Changing a nanobody against the Smg homolog of Alcaligenaceae

The starting design was a nanobody of 124 residues that sat with all three of its CDR loops against the target, the Protein Smg homolog from Alcaligenaceae. Nothing was measured: every structure and every effect on binding described here was computed.

Target sequence: MYDVLVYVYENYFTPANCPKPEDLAVRLIAAGFEHDDIHDAMSWLHRLSVNTERQKVEQLTITTDATRVYNSYEQYKLGINGISFLYYMETSGALSPTMREAIINCALEAPQDTLILSEFKILALMVMWSQGQEINDLLLDELMQHSGTDEVVH

Starting nanobody: EVQLVESGGGLVRAGGSLRLSCAASLRGVSILGLRIGWFRQDPGKEREFVAAISIITGSTSYPDSVKGRFTISKDNARNAVYLQMNNLKPEDTAVYYCAVGRIPGRAPGEFDYWGQGTQVTVSS

Structure prediction before any mutation:
Amino acid sequence: MYDVLVYVYENYFTPANCPKPEDLAVRLIAAGFEHDDIHDAMSWLHRLSVNTERQKVEQLTITTDATRVYNSYEQYKLGINGISFLYYMETSGALSPTMREAIINCALEAPQDTLILSEFKILALMVMWSQGQEINDLLLDELMQHSGTDEVVH
Amino acid sequence: EVQLVESGGGLVRAGGSLRLSCAASLRGVSILGLRIGWFRQDPGKEREFVAAISIITGSTSYPDSVKGRFTISKDNARNAVYLQMNNLKPEDTAVYYCAVGRIPGRAPGEFDYWGQGTQVTVSS
Repeated sequence: MYDVLVYVYENYFTPANCPKPEDLAVRLIAAGFEHDDIHDAMSWLHRLSVNTERQKVEQLTITTDATRVYNSYEQYKLGINGISFLYYMETSGALSPTMREAIINCALEAPQDTLILSEFKILALMVMWSQGQEINDLLLDELMQHSGTDEVVH
Repeated sequence: EVQLVESGGGLVRAGGSLRLSCAASLRGVSILGLRIGWFRQDPGKEREFVAAISIITGSTSYPDSVKGRFTISKDNARNAVYLQMNNLKPEDTAVYYCAVGRIPGRAPGEFDYWGQGTQVTVSS
């Protein structure tokens, strides 16, 4: 599913440019993606769209700078690397608490039991894309940076 | 600018193993939707897709002819991609090319940058 999400981001730079679901499925099949990858990605993109609209309608804003505490399910789903990445992005000023919560909520709806860091970063990119956040080259570099492919720490 | 340098080709007996390397320099290009792949070419034939790995997602793909025998991997620290070829057969004899293209491409026309190739010969 993650190659499909990357393809959507690159070909439809804003959500407004993204085709309707039936047209998008046709384009993804024509591009050569597998049916299961298309299904998983489109199911998640639908939930992303619903979550994005709910947030716009409710105008939710989180203004606290309190340290985020993660429950057992979040720790299992995101992993230590995912949580460390969120903390890094928050402390560097690249991630607001409101965006952090949006990313966590959408990532918990991904079909994988546990996300590897590269998967989580792609989901974060898609949440930012869905909410119309401007993604400059510096932010994209931080999101796409890979580490520890052969490292002891995972 | 994209530069691809293959290494690790040679002569091996049937049932043997080889590991090909592709050192990739991807300067001045967005890597988000890129994949690095291996193709092979028999004399007088079109290039055949062998394996690919998506640079960011790490997703791999293989045709049935090599699935379970060949493994593609990447080393981000070295900007290198490896093709581990196990249980080699005489039919695997070809020139192997490293290439860069866009996901989900598997056709040669979907790859824009190519290495010089490295010969793999599998003797009976």

Residues are numbered sequentially along each chain, not by an antibody scheme. The loops gathered around the target's N-terminal helix. In CDR1, Leu32 lay against target Tyr9, Glu10 and Leu125, and the backbone of Gly33 hydrogen-bonded to Glu10. In CDR2, Ser54 and Thr57 hydrogen-bonded to target Asp3, while Ile56 rested on target Ile122 and Met144. In CDR3, Arg102 formed a salt bridge with target Glu10, Ile103 met target Asp3 and Val6, and Pro104 sat against target Ala31, Gly32 and Phe33. Each trial was compared with the parent sequence, meaning the best design up to that point.

In the R102S variant, predicted recognition of the target was far poorer than in the parent sequence. Arg102 had paired its positive charge with target Glu10, and with serine there the model could not place the binder reliably. Serine is short and neutral, so the loss of that salt bridge was the likely cause. Arginine was retained.

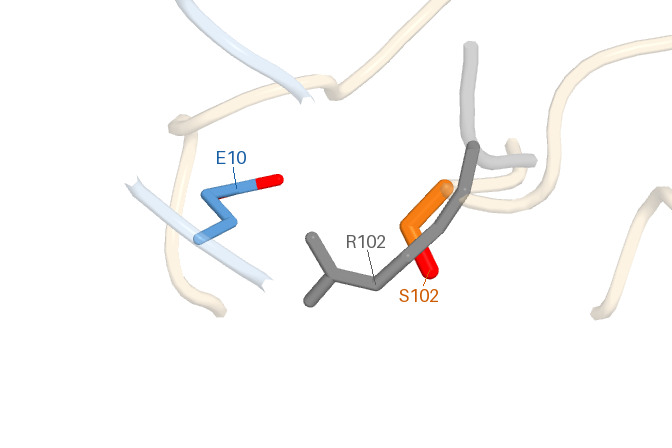
R102S is overlaid on the parent's pose beside target Glu10, with the old side chain in gray, the new one in orange and the target in blue. In every panel, a dashed line is a polar contact in that particular model; the description keeps to bonds found in a majority of the models.

The model suggested that I31L left affinity about where it was. Neither isoleucine nor leucine at this CDR1 position held a steady contact with the target, which may explain why exchanging these isomers mattered little, although the binder shifted its position. The change was not kept.

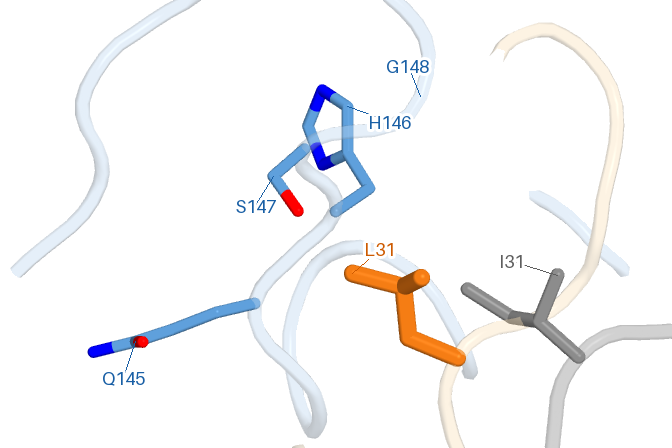
I31L is shown with target Gln145, His146, Ser147 and Gly148.

I103F was worth a look, because it greatly impaired predicted binding. Ile103 in CDR3 had fitted against target Asp3 and Val6, whereas the variant had no dependable binding orientation. A broad, rigid ring may have been too bulky so close to the helix, and isoleucine stayed.

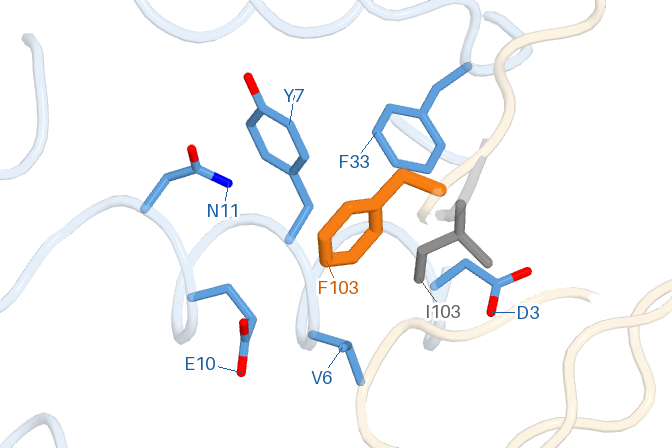
I103F is shown with target Asp3, Val6, Tyr7, Glu10, Asn11 and Phe33.

With S59G and R106K together, the binder was expected to bind more tightly. Position 59 in CDR2 only grazed target Asp3, both before and after. In CDR3, Arg106 had hardly reached target Glu34, but Lys106 formed a salt bridge with it. Both side chains are positive, so lysine's different reach may have suited this target loop better. Elsewhere, binder Arg35 gained a salt bridge with target Asp3, and binder Thr57 gained contact with target Val6. This trial alone could not divide the credit, and both changes entered the parent sequence.

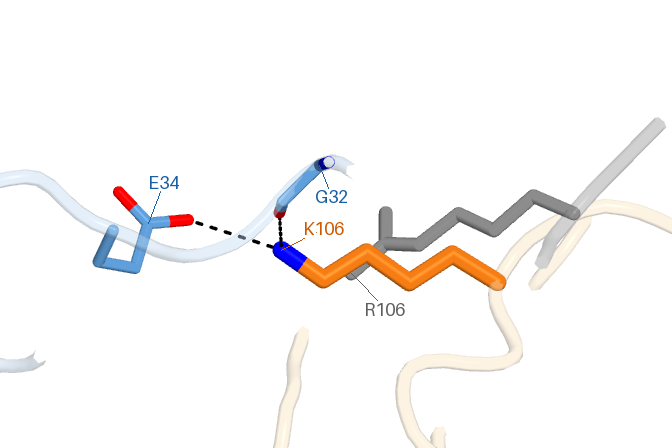
R106K is shown with target Gly32 and Glu34.

In the T57I variant, modelled recognition was much poorer than in the new parent sequence. Thr57 in CDR2 had nestled among target Tyr2, Asp3, Val6 and Ile122 while hydrogen-bonding to Asp3. Isoleucine keeps threonine's branching but is larger and has no hydroxyl, and either difference could explain why no convincing complex emerged. The change was dropped.

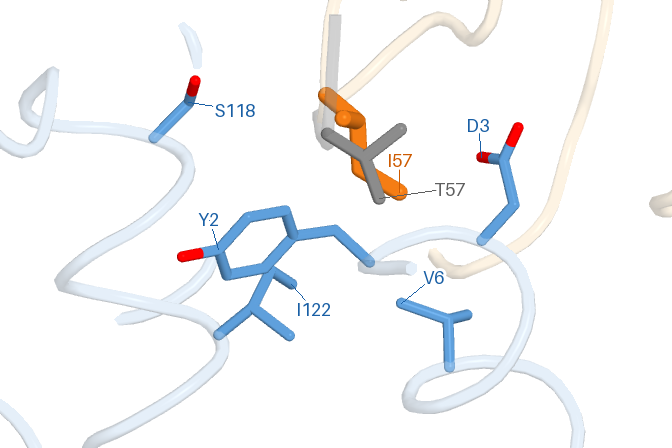
T57I is shown with target Tyr2, Asp3, Val6, Ser118 and Ile122.

The model suggested that L26S left affinity far lower than before. Leu26 in CDR1 had no lasting contact with the target, yet the variant could not be placed with confidence. The contacts did not explain this, though leucine may have supported the shape of its own loop. It remained in place.

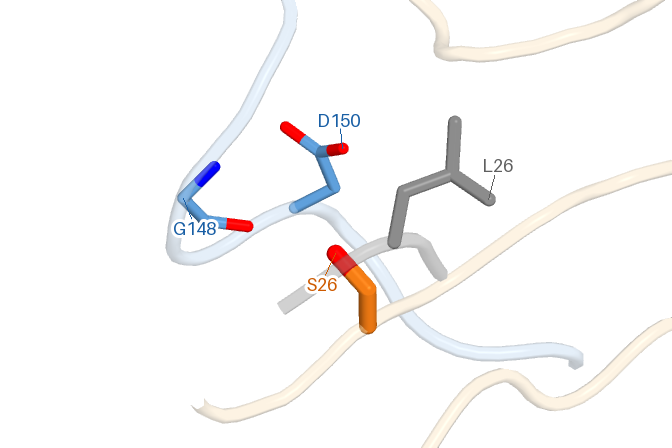
L26S is overlaid on the parent's pose with target Gly148 and Asp150.

L32R was of interest because it impaired predicted binding. In this parent sequence, Leu32 lay on a hydrophobic patch formed by target Val6, Tyr9 and Leu125. Arginine instead met target Glu10, Leu140 and Met144 and made a salt bridge with Asp141. The binder moved, bringing its Ile55 against target His146. It also lost the Gly33 hydrogen bond to target Glu10, the Arg35 bridge to target Asp3, and a contact that its Ile31 by then made with target Met144. The new charge pair apparently did not repay those losses, and leucine was kept.

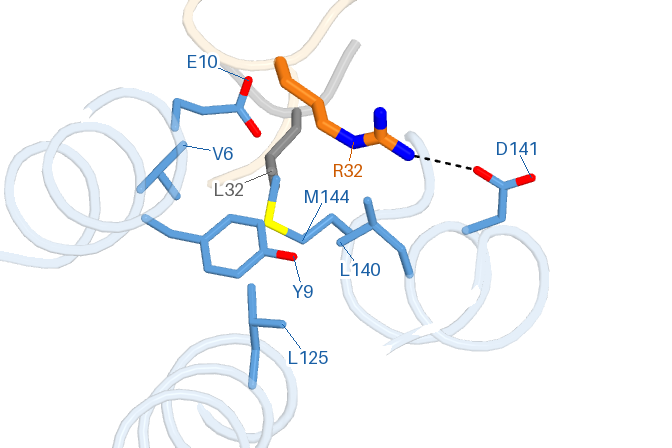
L32R is shown with target Val6, Tyr9, Glu10, Leu125, Leu140, Asp141 and Met144.

With G33F, the binder was expected to bind far less tightly. Gly33 in CDR1 had offered its backbone to target Glu10, and the variant found no well-defined seat. Glycine allows close approach and unusual backbone angles, either of which phenylalanine could have prevented. Glycine stayed.

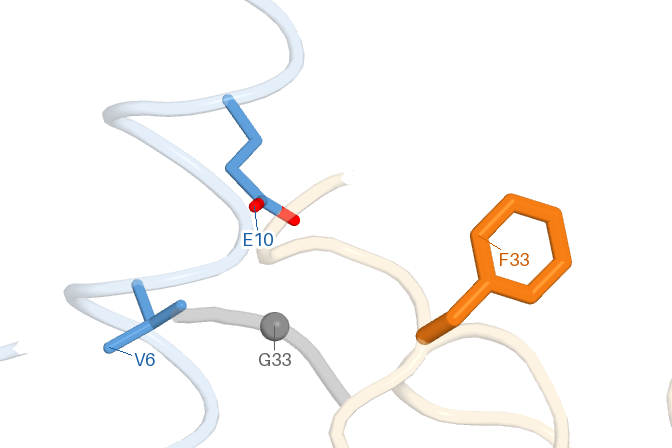
G33F is overlaid on the parent's pose with target Val6 and Glu10.

In the variant combining I31L and L32V, computed recognition was far poorer than in the parent sequence. Binder position 31 still touched target Met144. Val32 kept target Tyr9 and picked up Glu10 but no longer reached Val6 or Leu125, and binder Gly33 lost its hydrogen bond. Since I31L had been neutral earlier, the shorter valine was the likelier cause, although it was not tried alone. Neither change was kept.

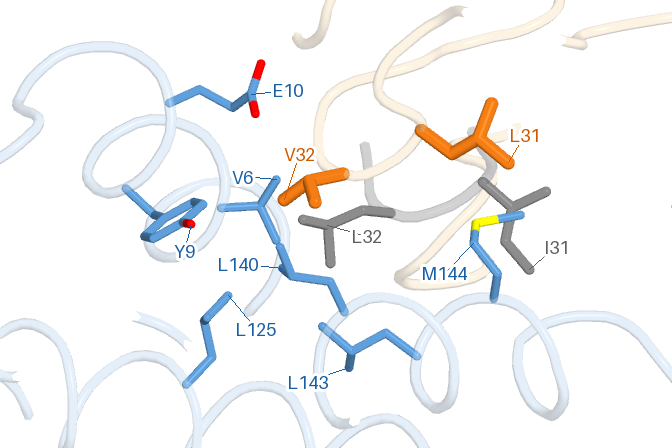
I31L and L32V are shown with target residues including Val6, Tyr9, Glu10, Leu125 and Met144.

The model suggested that I103Y left affinity much lower than before. Binder Ile103 had been resting against target Asp3, Val6 and Phe33, and tyrosine left the binder's placement uncertain. Together with the phenylalanine result, this pointed to a site poorly shaped for an aromatic ring, with or without a hydroxyl. The parent sequence stood.

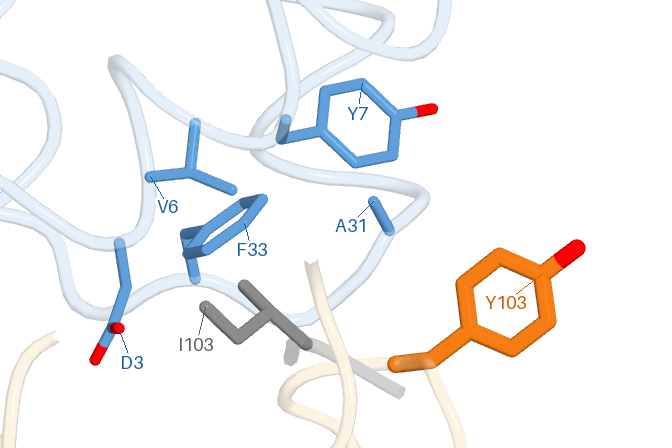
I103Y is shown with target Asp3, Val6, Tyr7, Ala31 and Phe33.

G59S was worth a look, because it left predicted binding essentially unmoved. The restored CDR2 serine hydrogen-bonded to target Asp3, which glycine had only brushed, while binder Thr57 and Ile103 lost contact with target Val6. This variant differed from the starting design only by R106K, so the lysine probably accounted for the earlier gain. Gly59 remained in the parent sequence.

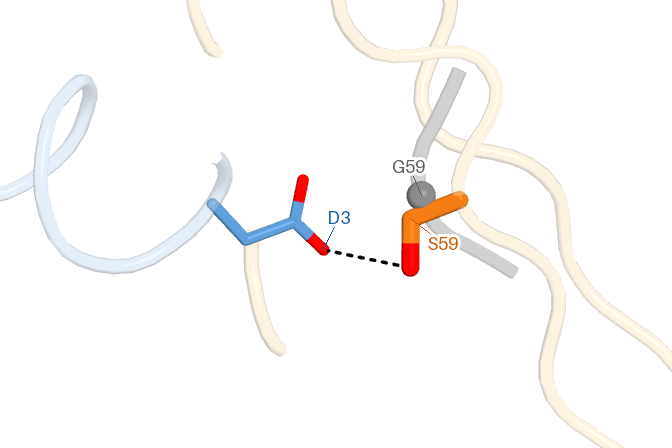
G59S is shown with target Asp3.

With I31T, the binder was expected to bind more tightly. Ile31 in CDR1 had leaned on target Met144, which threonine scarcely touched. Binder Ile56 also lost contact with target Ile122, as did binder Thr57 and Ile103 with target Val6. These losses did not explain the improvement, though a smaller, more polar residue may have suited a partly exposed position. The change was carried forward.

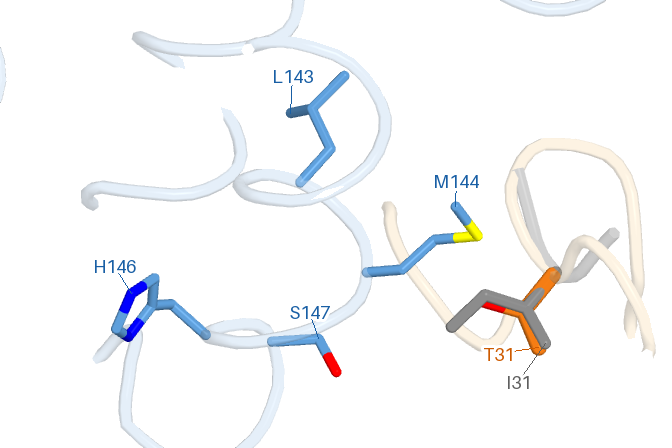
I31T is shown with target Leu143, Met144, His146 and Ser147.

In the P104V variant, predicted recognition fell far below that of the parent sequence. Pro104 in CDR3 had sat against target Tyr7, Ala31 and Phe33, and valine gave no trustworthy arrangement of the complex. Proline restrains the backbone and fits well against aromatic rings, so valine may have sacrificed both loop shape and fit. Proline was retained.

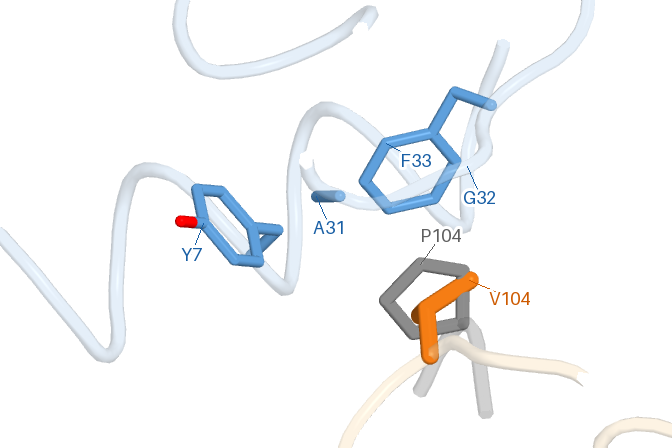
P104V is shown with target Tyr7, Ala31, Gly32 and Phe33.

The model suggested that T57L left affinity far lower than before. Binder Thr57 had contacted target Tyr2, Asp3 and Ile122, with its hydrogen bond to Asp3, whereas the variant had no clear binding position. Leucine fared like isoleucine despite branching differently, which implicated added bulk or the missing hydroxyl. The change was discarded.

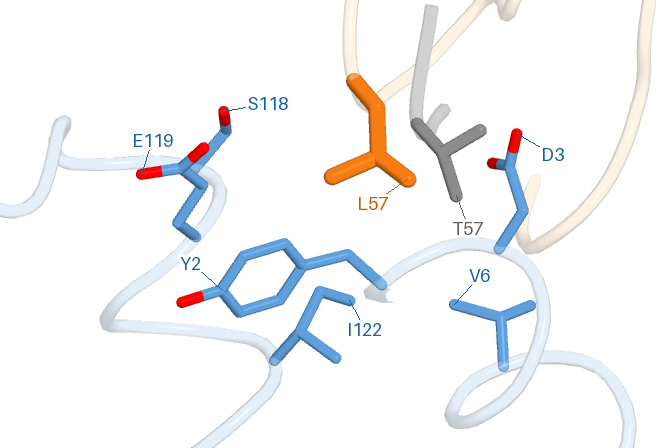
T57L is shown with target Tyr2, Asp3, Val6, Ser118, Glu119 and Ile122.

Pairing T57L with P104T severely impaired modelled binding. The changes replaced both the CDR2 threonine bonded to target Asp3 and the CDR3 proline lying against target Tyr7, Ala31 and Phe33, and the binder could not be positioned reliably. Because T57L was already damaging alone, the trial said little about threonine at position 104. Neither change was adopted.

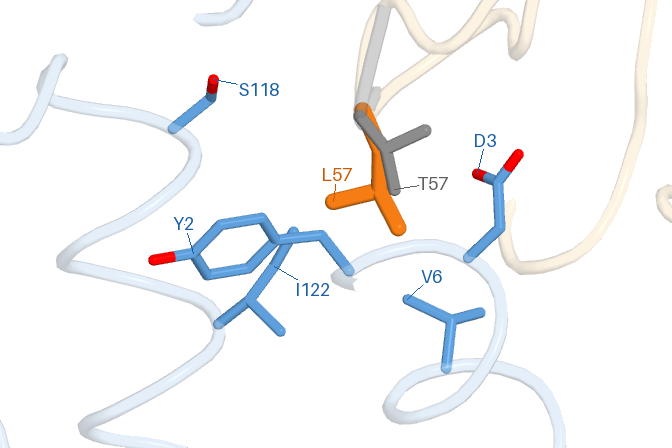
T57L is overlaid on the parent's pose with target Tyr2, Asp3, Val6, Ser118 and Ile122.

With S54G, the binder was expected to hold the target more tightly. Ser54 in CDR2 had hydrogen-bonded to target Asp3, and glycine made only a glancing contact there, but binder Thr57 regained its contact with target Val6. Removing the side chain may have let the loop settle better against the helix. A surface hydrogen bond can also be worth little, because water competes for both partners. The change joined the parent sequence.

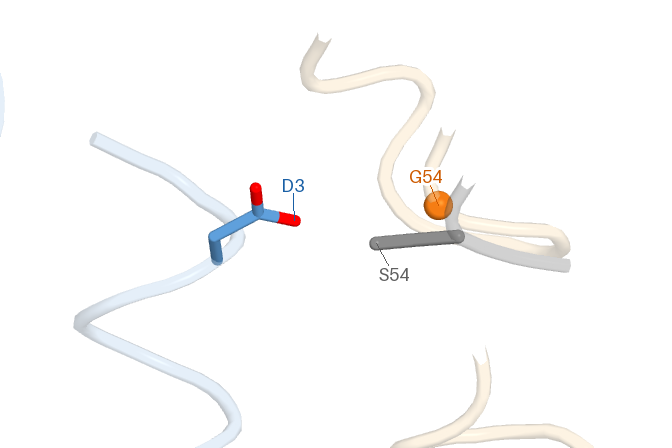
S54G is shown with target Asp3.

In the L32A variant, computed recognition was far poorer than in the parent sequence. Leu32 in CDR1 had by then spanned target Val6, Tyr9 and Met144, and alanine reached only Met144. Binder Thr31 and Ile55 gained contact with target His146, while binder Pro104 lost target Tyr7. A methyl group was probably too small to cover the hydrophobic face of the N-terminal helix, and leucine stayed.

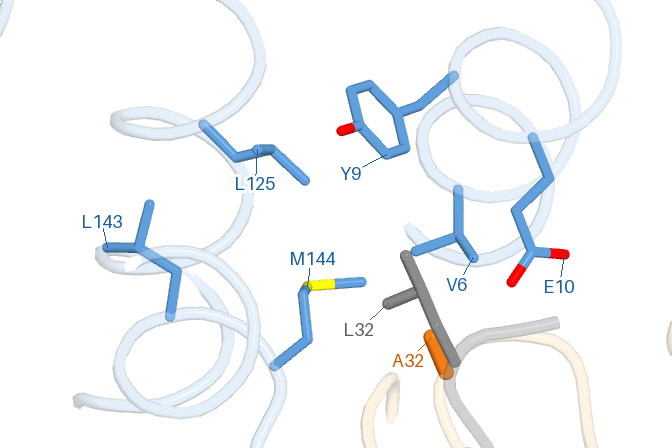
L32A is shown with target Val6, Tyr9, Glu10, Leu125, Leu143 and Met144.

The model suggested that P104V, tried on the parent sequence containing Gly54, left affinity much lower than before. Proline had touched target Tyr7, Ala31, Gly32 and Phe33, of which valine kept only Ala31 and Phe33. The binder shifted, its Ile103 traded target Phe33 for Val6, and its Arg102 lost the salt bridge to target Glu10. This spreading disturbance supported the idea that proline organized CDR3, and the change was not kept.

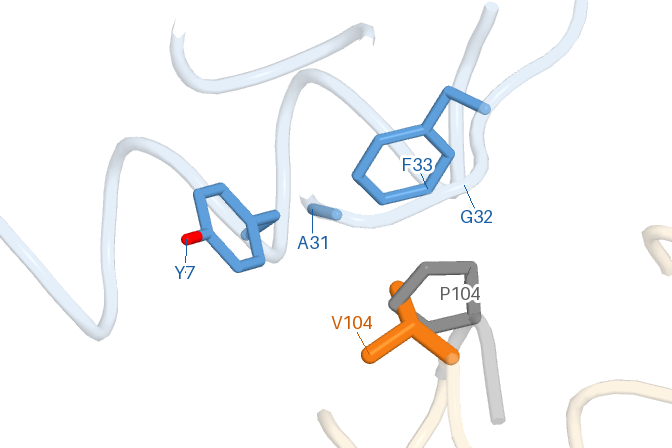
P104V is shown beside target Tyr7, Ala31, Gly32 and Phe33.

The best design overall carried I31T, S54G, S59G and R106K. It was predicted to bind far better than the starting design, and its interface was modelled with confidence.

Final nanobody: EVQLVESGGGLVRAGGSLRLSCAASLRGVSTLGLRIGWFRQDPGKEREFVAAIGIITGGTSYPDSVKGRFTISKDNARNAVYLQMNNLKPEDTAVYYCAVGRIPGKAPGEFDYWGQGTQVTVSS

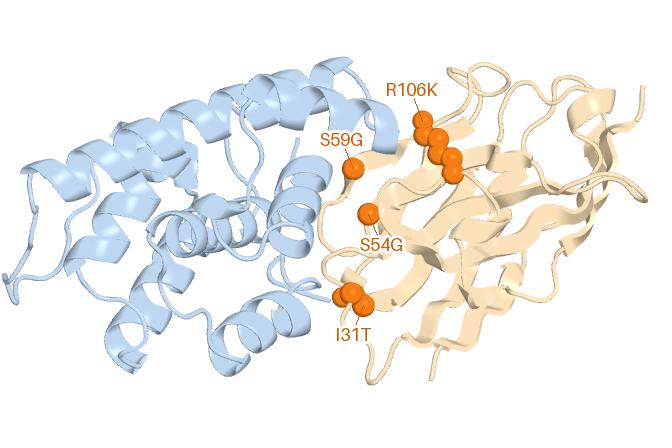
The whole final complex is shown with the target in pale blue, the binder in pale orange and the side chains that differ from the start as orange spheres.

The predictions favored a binder that fitted closely around the target's N-terminal helix and the nearby loop from Gly32 to Glu34. On the binder, that meant leucine at 32 to cover target Val6, Tyr9 and Met144, and threonine at 57 to hydrogen-bond to target Asp3 while fitting among Tyr2, Val6 and Ile122. In CDR3, it meant isoleucine at 103 against target Asp3 and Phe33, and proline at 104 against target Tyr7 and Ala31 through Phe33. Positive charges flanked that pair, with Arg102 meeting target Glu10 and Lys106 meeting target Glu34.

The predictions also favored threonine at binder position 31 and glycine at 54, though neither added a contact of its own, and accepted serine or glycine at 59. They disfavored aromatic rings at 33 and 103, larger hydrophobic residues at 57, shorter side chains or arginine at 32, and valine at 104. Serine was likewise disfavored in place of Arg102 or Leu26, even though that leucine made no steady contact with the target.